# Nanobody replacements at an interface with the LexA repressor

The target is the LexA repressor from Pseudomonadota.

Target sequence: MLRITTRQQEILEFIRNALENFGAPPTRAEIATAFGFASHNAAEEHLRALARKGLITLEPGSARGIRLVEQLGLPLIGSVADRQCRRR

Starting nanobody, numbered sequentially rather than by an antibody scheme: EVQLVESGGGQVETGGSLRLSCQASGSVSSILVMAWFRQRPGKEREFVATILIPSGSATYGSSVKGRFTISRDNAKSTVYLQMNSLKPEDTAVYYCYAYSPGGESWGQGTQVTVSS

A model of the two together, with the target as the first chain:
């Protein structure tokens, strides 16, 4: 059984819901605010722990470079144009 | 775009209770998180509680854990903060926060004053 904390499960749920409903993951800053972490670095530490467990991948230098690892292995491909086109 | 309106603030004695409400309007169906922050006099804004809107899972700041409860009513697009066993240290402006695809939204704040 993969060992994850309740906090790790909550962060994964947040990322999954953002990907499913918005087509893009939250930024590190958004995660920090949403979970009450003191800084971007604190959020990054949680994300690196998830990455070490193979649950996500992190793209350096990308504000929205968080991806869920799935058994079938297909990354999110293409653009989030539907969200972009809805900008006023 | 999401707008947030806090209510329920006021003055209360030490040991008393208050319930804050935050009603969201606008593009509310896509809100993933709502949270409460507070700013005490002379201090930086600090985290109080957060709730994941789809699941209802809640997390609390250490200074309020066991005394405050965040809850949601998705049908009314509203979250609540039940504040029990209030202390003078809880005196602050309380701000509602929401995360959605349009970004982060903040309310204007509601004052809570706890007297001795």

All structures and binding outcomes here are computed, and none is measured.

## Round 1: V33I/P54L/E104D

V33I/P54L/E104D is predicted to be deleterious relative to the starting design. Originally, binder Val33 in CDR1 rests against target Phe14 and Ala34, Pro54 in CDR2 against target Asn17, and Glu104 in CDR3 against target Glu30. The variant cannot be placed reliably on LexA, so its contacts cannot show which replacement is responsible.

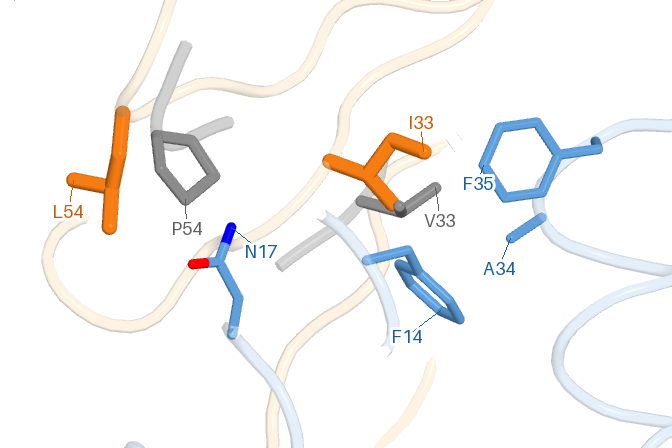
V33I and P54L near target Phe14, Asn17, Ala34 and Phe35, with old side chains gray, new ones orange and target residues blue. Here and below, any dashes link polar atoms that lie close in one sampled model; only those that persist from model to model count as bonds in the text.

## Round 2: L32N/E104D

With L32N/E104D, the modelled interaction gets weaker. Binder Leu32 in CDR1 normally lies among target Phe14, Asn17, Ala18 and Phe22. Polar asparagine probably suits this largely hydrophobic patch less well, although the variant's pose is uncertain and the shorter acid at binder position 104 may contribute.

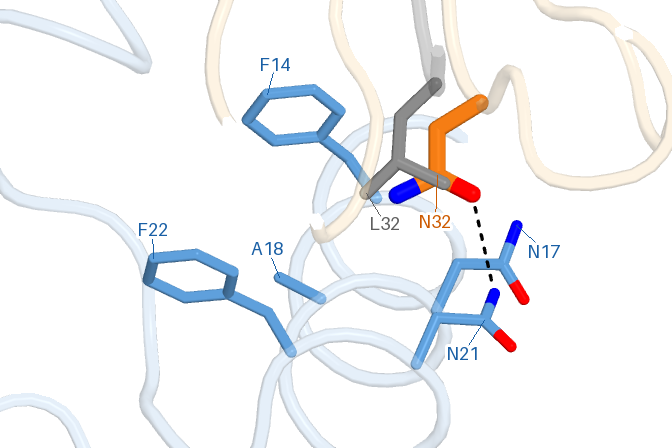
L32N among target Phe14, Asn17, Ala18, Asn21 and Phe22.

## Round 3: S55V/S57G/Y99M

S55V/S57G/Y99M weakens the modelled interaction. Binder Ser55 and Ser57 in CDR2 and Tyr99 in CDR3 originally hydrogen-bond to target Glu13, Glu10 and Glu30, respectively. No dependable complex emerges, plausibly because the replacements remove hydroxyl groups that are good donors for these carboxylates.

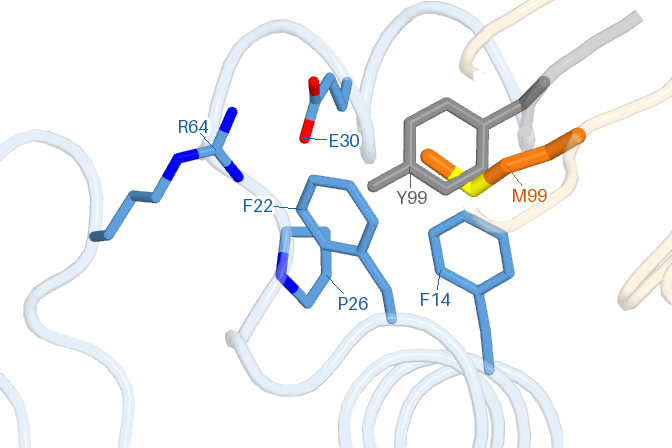
Y99M beside target Phe14, Phe22, Pro26, Glu30 and Arg64.

## Round 4: T50E/Y99L

The T50E/Y99L pair is predicted to be deleterious, and its binding geometry is unresolved. Binder Thr50 in CDR2 normally hydrogen-bonds to the backbone of target Ala34, where a longer, charged glutamate may fit poorly. Leucine also lacks the hydroxyl of binder Tyr99 and the ring it sets against target Phe14 and Pro26.

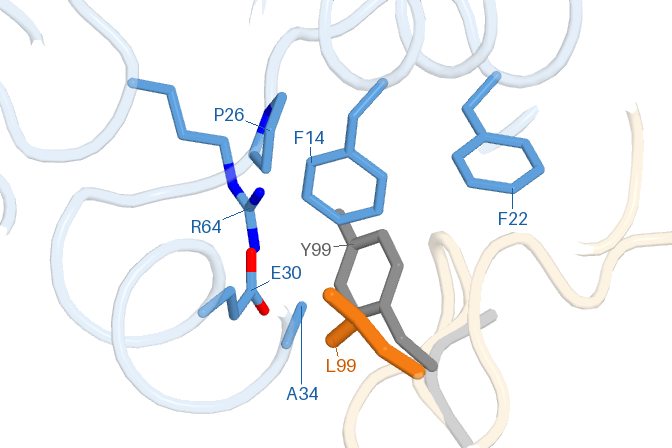
Y99L overlaid on the earlier design's pose, near target Phe14, Pro26, Glu30 and Ala34.

## Round 5: S30K/S100Y

The modelled interaction gets weaker with S30K/S100Y. In the starting design, binder Ser30 in CDR1 leans on target Phe22, which binder Ser100 in CDR3 only grazes. Enlarging both might crowd that ring, but there is no trustworthy pose to confirm it.

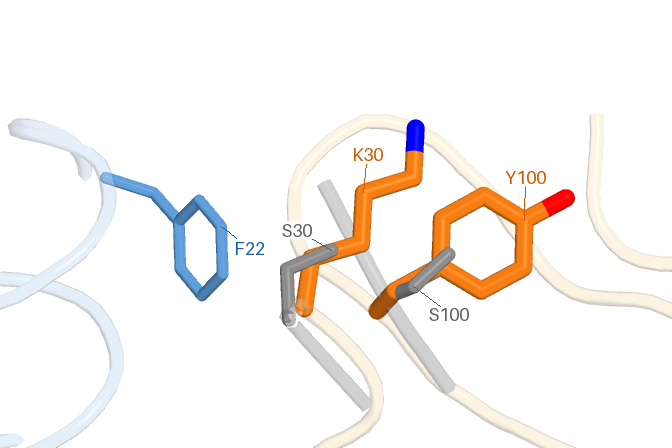
S30K and S100Y around target Phe22.

## Round 6: S55H/S57T

S55H/S57T gives a weaker modelled interaction. Both binder serines hydrogen-bond to a target helix, at Glu13 and Glu10. Histidine and threonine can also donate hydrogen bonds, so their extra bulk may be the difficulty, though their contacts remain undetermined.

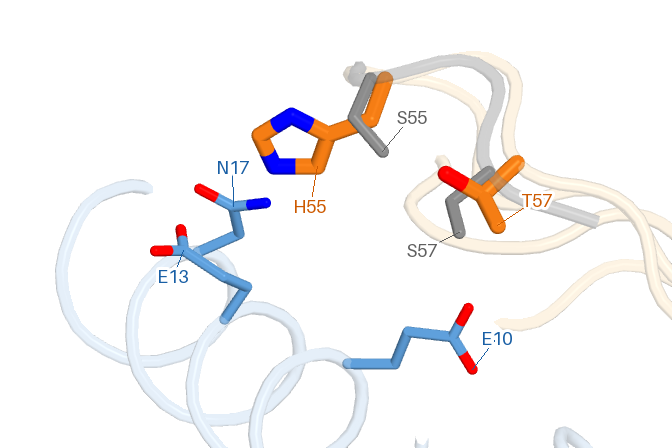
S55H and S57T beside target Glu10, Glu13 and Asn17.

## Round 7: S55R/E104N

Combining S55R/E104N is predicted to be deleterious. On charge alone both look reasonable: arginine replaces the serine bonded to target Glu13, and asparagine removes an acid beside target Glu30. Yet the variant finds no convincing pose, suggesting that charge matching is insufficient at one or both sites.

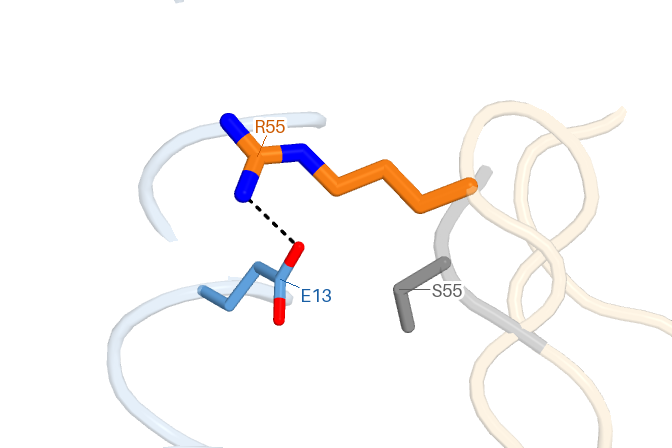
S55R next to target Glu13.

## Round 8: S30M/L52K

After S30M/L52K, the modelled interaction is weaker and the nanobody's placement is uncertain. Binder Ser30 originally touches target Phe22, while binder Leu52 in CDR2 lies against target Glu10 and Glu13. Lysine could complement those acids, but lost nonpolar packing may outweigh that attraction. The methionine's effect cannot be separated here.

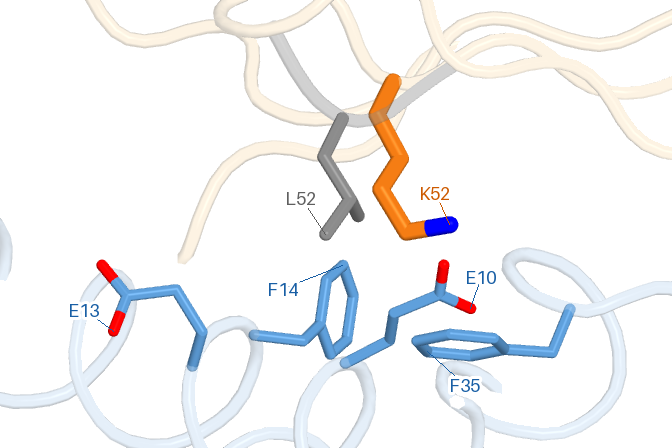
L52K near target Glu10, Glu13, Phe14 and Phe35.

## Round 9: L32Q/S100F

L32Q/S100F is predicted to be deleterious. Glutamine puts a polar amide where binder Leu32 meets target Phe14 and Phe22, and phenylalanine adds bulk where binder Ser100 scarcely reaches the target. Either could disturb the fit, and the new complex is too uncertain to distinguish them.

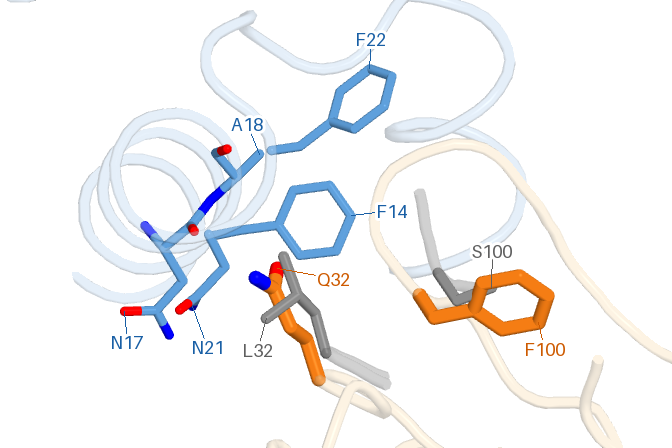
L32Q and S100F with target Phe14, Asn17, Ala18, Asn21 and Phe22.

## Round 10: S57K/Y99T

A weaker modelled interaction follows S57K/Y99T, with no well-defined pose. Lysine may be too long to reproduce the hydrogen bond from binder Ser57 to target Glu10. Threonine keeps a hydroxyl at binder position 99, but probably cannot reach target Glu30 or cover target Phe14 as tyrosine does.

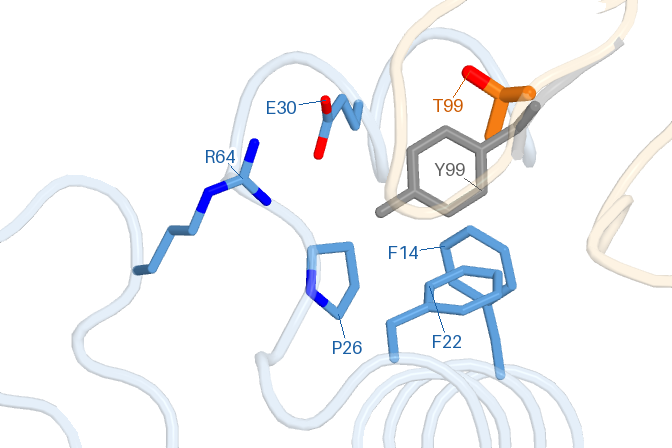
Y99T overlaid on the earlier design's pose, near target Phe14, Phe22, Pro26 and Glu30.

## Round 11: S100L/P101R/E104D

The CDR3 replacements S100L/P101R/E104D weaken the modelled interaction. Beforehand, binder Pro101 rests on target Phe22, binder Ser100 brushes the same residue, and binder Glu104 contacts target Glu30. Changing all three may reshape the loop, but no reliable new contacts are available to explain the result.

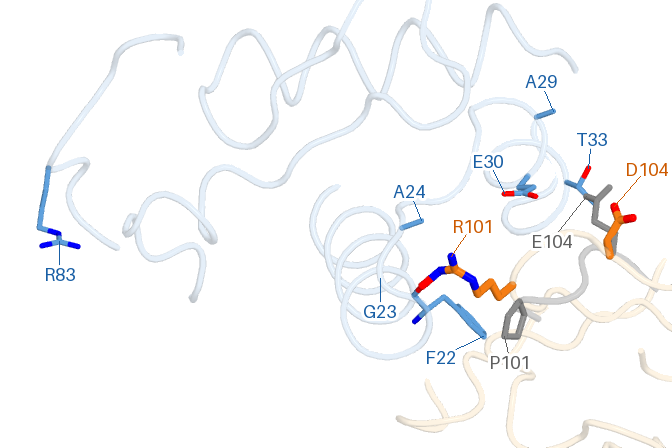
P101R and E104D near target Phe22, Ala29, Glu30 and Thr33.

## Round 12: L32A/S55K

L32A/S55K is predicted to be deleterious, leaving the starting nanobody as the best design so far. Alanine removes most of the side chain that meets target Phe14 and Phe22, while lysine replaces a compact donor to target Glu13. Both losses are plausible causes, although the variant's position on LexA is unsettled.

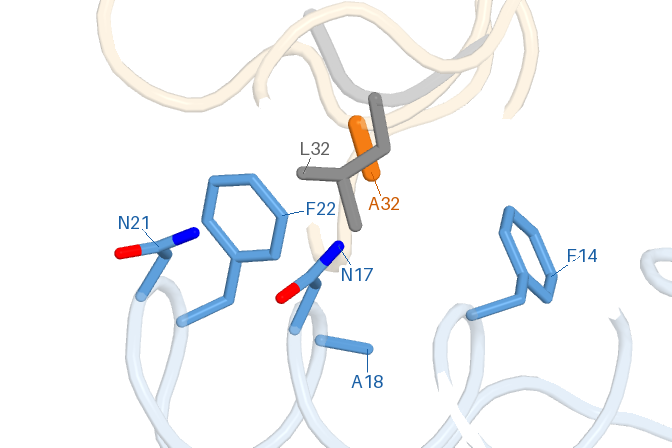
L32A among target Phe14, Asn17, Ala18, Asn21 and Phe22.

## Round 13: S30M/P101R

With S30M/P101R, the modelled interaction gets much stronger, and both replacements are carried forward. Binder Met30 keeps the serine's contact with target Phe22 and extends to target Asn21. Binder Arg101 lies against target Phe22, like the proline, and adds a hydrogen bond to the backbone of target Asn21.

These longer side chains appear to grip this part of the helix more fully, even though binder Glu104 now sits close to the like-charged target Glu30. Each also appears in a weaker variant (rounds 8 and 11), so either their companions there are harmful or these two work best together.

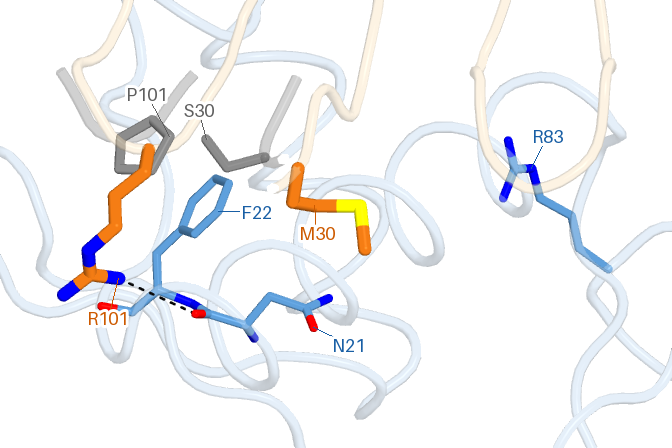
S30M and P101R with target Asn21, Phe22 and Arg83.

## Round 14: M30K/T59S

M30K/T59S is predicted to be beneficial and gives the best design so far. Binder Lys30 retains the methionine's packing against target Asn21 and Phe22 and adds a hydrogen bond to that asparagine. In CDR2, binder Thr59 hydrogen-bonds to target Glu10, whereas the new serine only skims target Arg7.

Lysine's nonpolar stem and polar tip offer a plausible explanation, but neither replacement is tested alone. Its presence in the weaker round 5 variant suggests that the surrounding sequence matters.

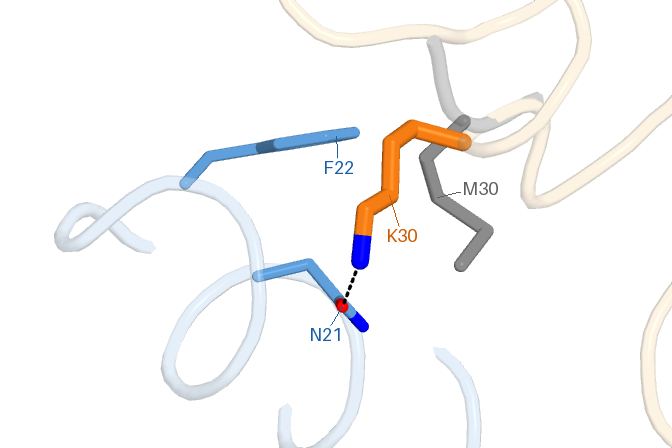
M30K beside target Asn21 and Phe22.

## Round 15: L32V/Y99F

L32V/Y99F makes the modelled interaction much weaker than that of the best design so far. Binder Val32 still meets target Phe14, Asn17 and Phe22 but loses the leucine's contact with target Ala18. Binder Phe99 stays against target Phe14, Phe22 and Glu30, giving up the tyrosine's hydrogen bond to that glutamate and its contact with target Pro26. Trimming two side chains on the same aromatic patch may compound the cost.

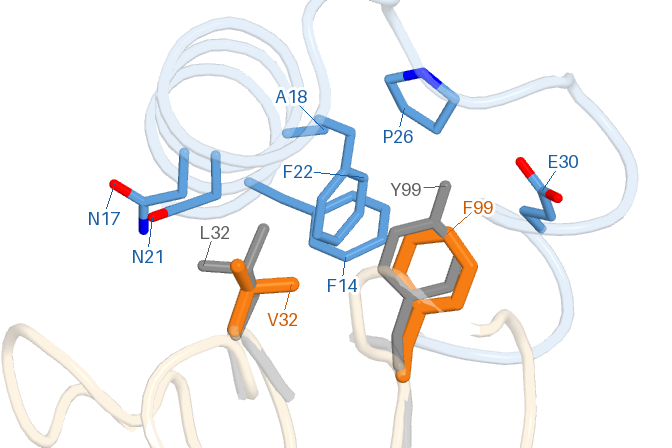
L32V and Y99F near target Phe14, Ala18, Phe22, Pro26 and Glu30.

## Round 16: P54R/Y99F

The P54R/Y99F pair is predicted to be deleterious. Where binder Pro54 hardly reaches target Glu13 and Asn17, arginine forms a hydrogen bond to target Asn17 and a salt bridge with target Glu20. Binder Phe99 preserves the tyrosine's packing but again lacks its hydrogen bond to target Glu30.

Elsewhere, binder Ser59 gains a hydrogen bond to target Glu10, binder Val33 loses contact with target Ala34, and the close approach of like charges at binder Glu104 disappears. With so many favorable-looking changes, the missing hydroxyl is the likeliest cause.

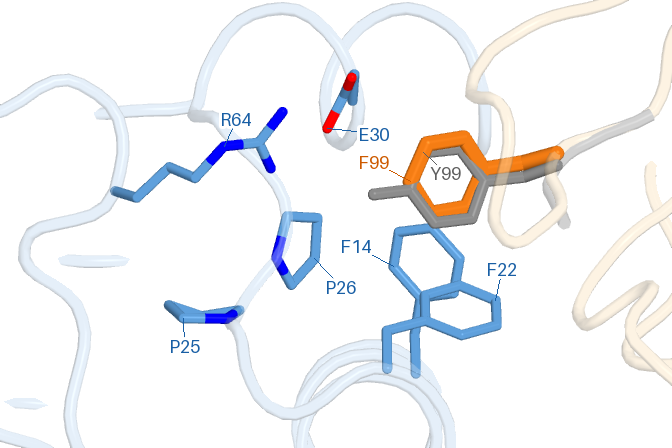
Y99F surrounded by target Phe14, Phe22, Pro25, Pro26, Glu30 and Arg64.

## Round 17: L32E/Y99A

The modelled interaction gets far weaker with L32E/Y99A, so the round 14 design is retained. Glutamate introduces a charge where binder Leu32 covers target Phe14, Ala18 and Phe22, and alanine removes both the ring and hydroxyl of binder Tyr99. No credible pose remains, consistent with disruption of the patch they share.

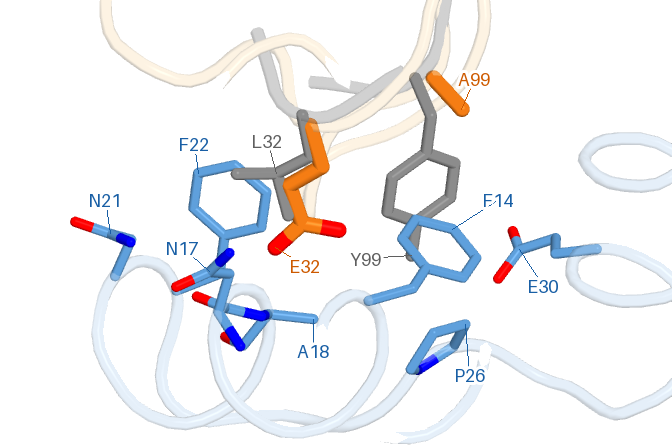
L32E and Y99A overlaid on the earlier design's pose, near target Phe14, Ala18, Phe22 and Glu30.

## Round 18: L32V/V33I/P54R

L32V/V33I/P54R is predicted to be beneficial, and all three replacements are kept. Binder Val32 again gives up target Ala18, but the larger Ile33 beside it adds target Phe35 to the existing contacts with target Phe14 and Ala34. Replacing a marginal proline contact, binder Arg54 lies along target Asn17, hydrogen-bonds to target Asn17 and Asn21, and forms a salt bridge with target Glu20.

Nearby, binder Lys30 now bonds to target Asn21 through its own backbone, and binder Arg101 loses its hydrogen bond to that residue. Binder Leu52 exchanges target Phe35 for Phe14.

No single replacement can be credited, and each also occurs in a weaker variant. Still, L32V and P54R are accommodated here with binder Tyr99 intact, which points to Y99F as a liability in rounds 15 and 16.

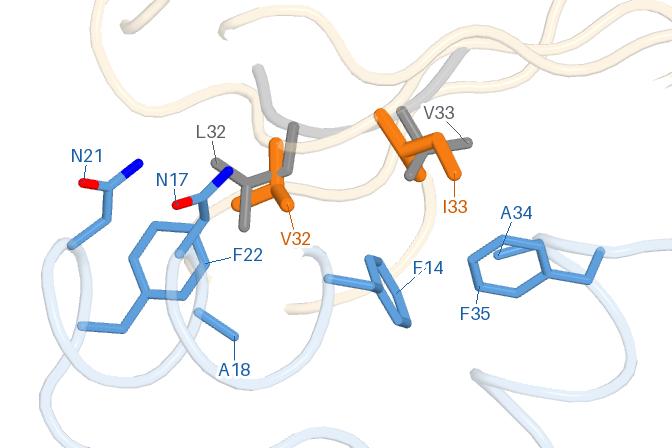
L32V and V33I near target Phe14, Asn17, Phe22, Ala34 and Phe35.

## The resulting design

The round 18 design is the best overall, with a much stronger modelled interaction than the starting nanobody. It carries S30K/L32V/V33I/P54R/T59S/P101R.

Final sequence: EVQLVESGGGQVETGGSLRLSCQASGSVSKIVIMAWFRQRPGKEREFVATILIRSGSASYGSSVKGRFTISRDNAKSTVYLQMNSLKPEDTAVYYCYAYSRGGESWGQGTQVTVSS

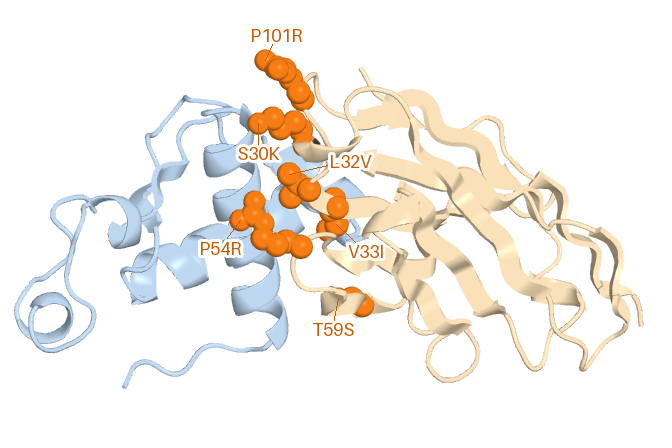
The whole final complex, with LexA pale blue, the nanobody pale orange and side chains that differ from the start as orange spheres.

## What LexA wants from a binder

The predictions favor nonpolar cover for target Phe14 and Phe22, with leucine or valine at binder position 32, valine or isoleucine at 33, and tyrosine at 99. The tyrosine also hydrogen-bonds to target Glu30, and every variant lacking it is predicted to bind more weakly, though always with other replacements present. Binder Val32 is favored only alongside Ile33 and Arg54.

Around target Asn17, Glu20, Asn21 and Phe22, the models prefer long side chains that combine packing with polar contacts, as binder Lys30, Arg54 and Arg101 do. Target Glu10 and Glu13 are instead served by small hydroxyl donors, binder Ser55, Ser57 and Ser59 in the final model, with binder Leu52 packed alongside. Binder Thr50 bonds to the backbone of target Ala34, while binder Tyr97 and the framework residues Phe37, Phe47 and Trp106 cover target Thr33 to Gly36. These four aromatics are never varied.

The predictions disfavor combinations that place a polar residue or alanine at binder position 32, remove Tyr99, enlarge Ser100, replace Ser55, Ser57 or Glu104, or introduce charge at 50 or 52. A nearby target acid does not by itself justify a basic residue, which appears to help only where it can reach a partner without sacrificing useful packing or hydrogen bonds.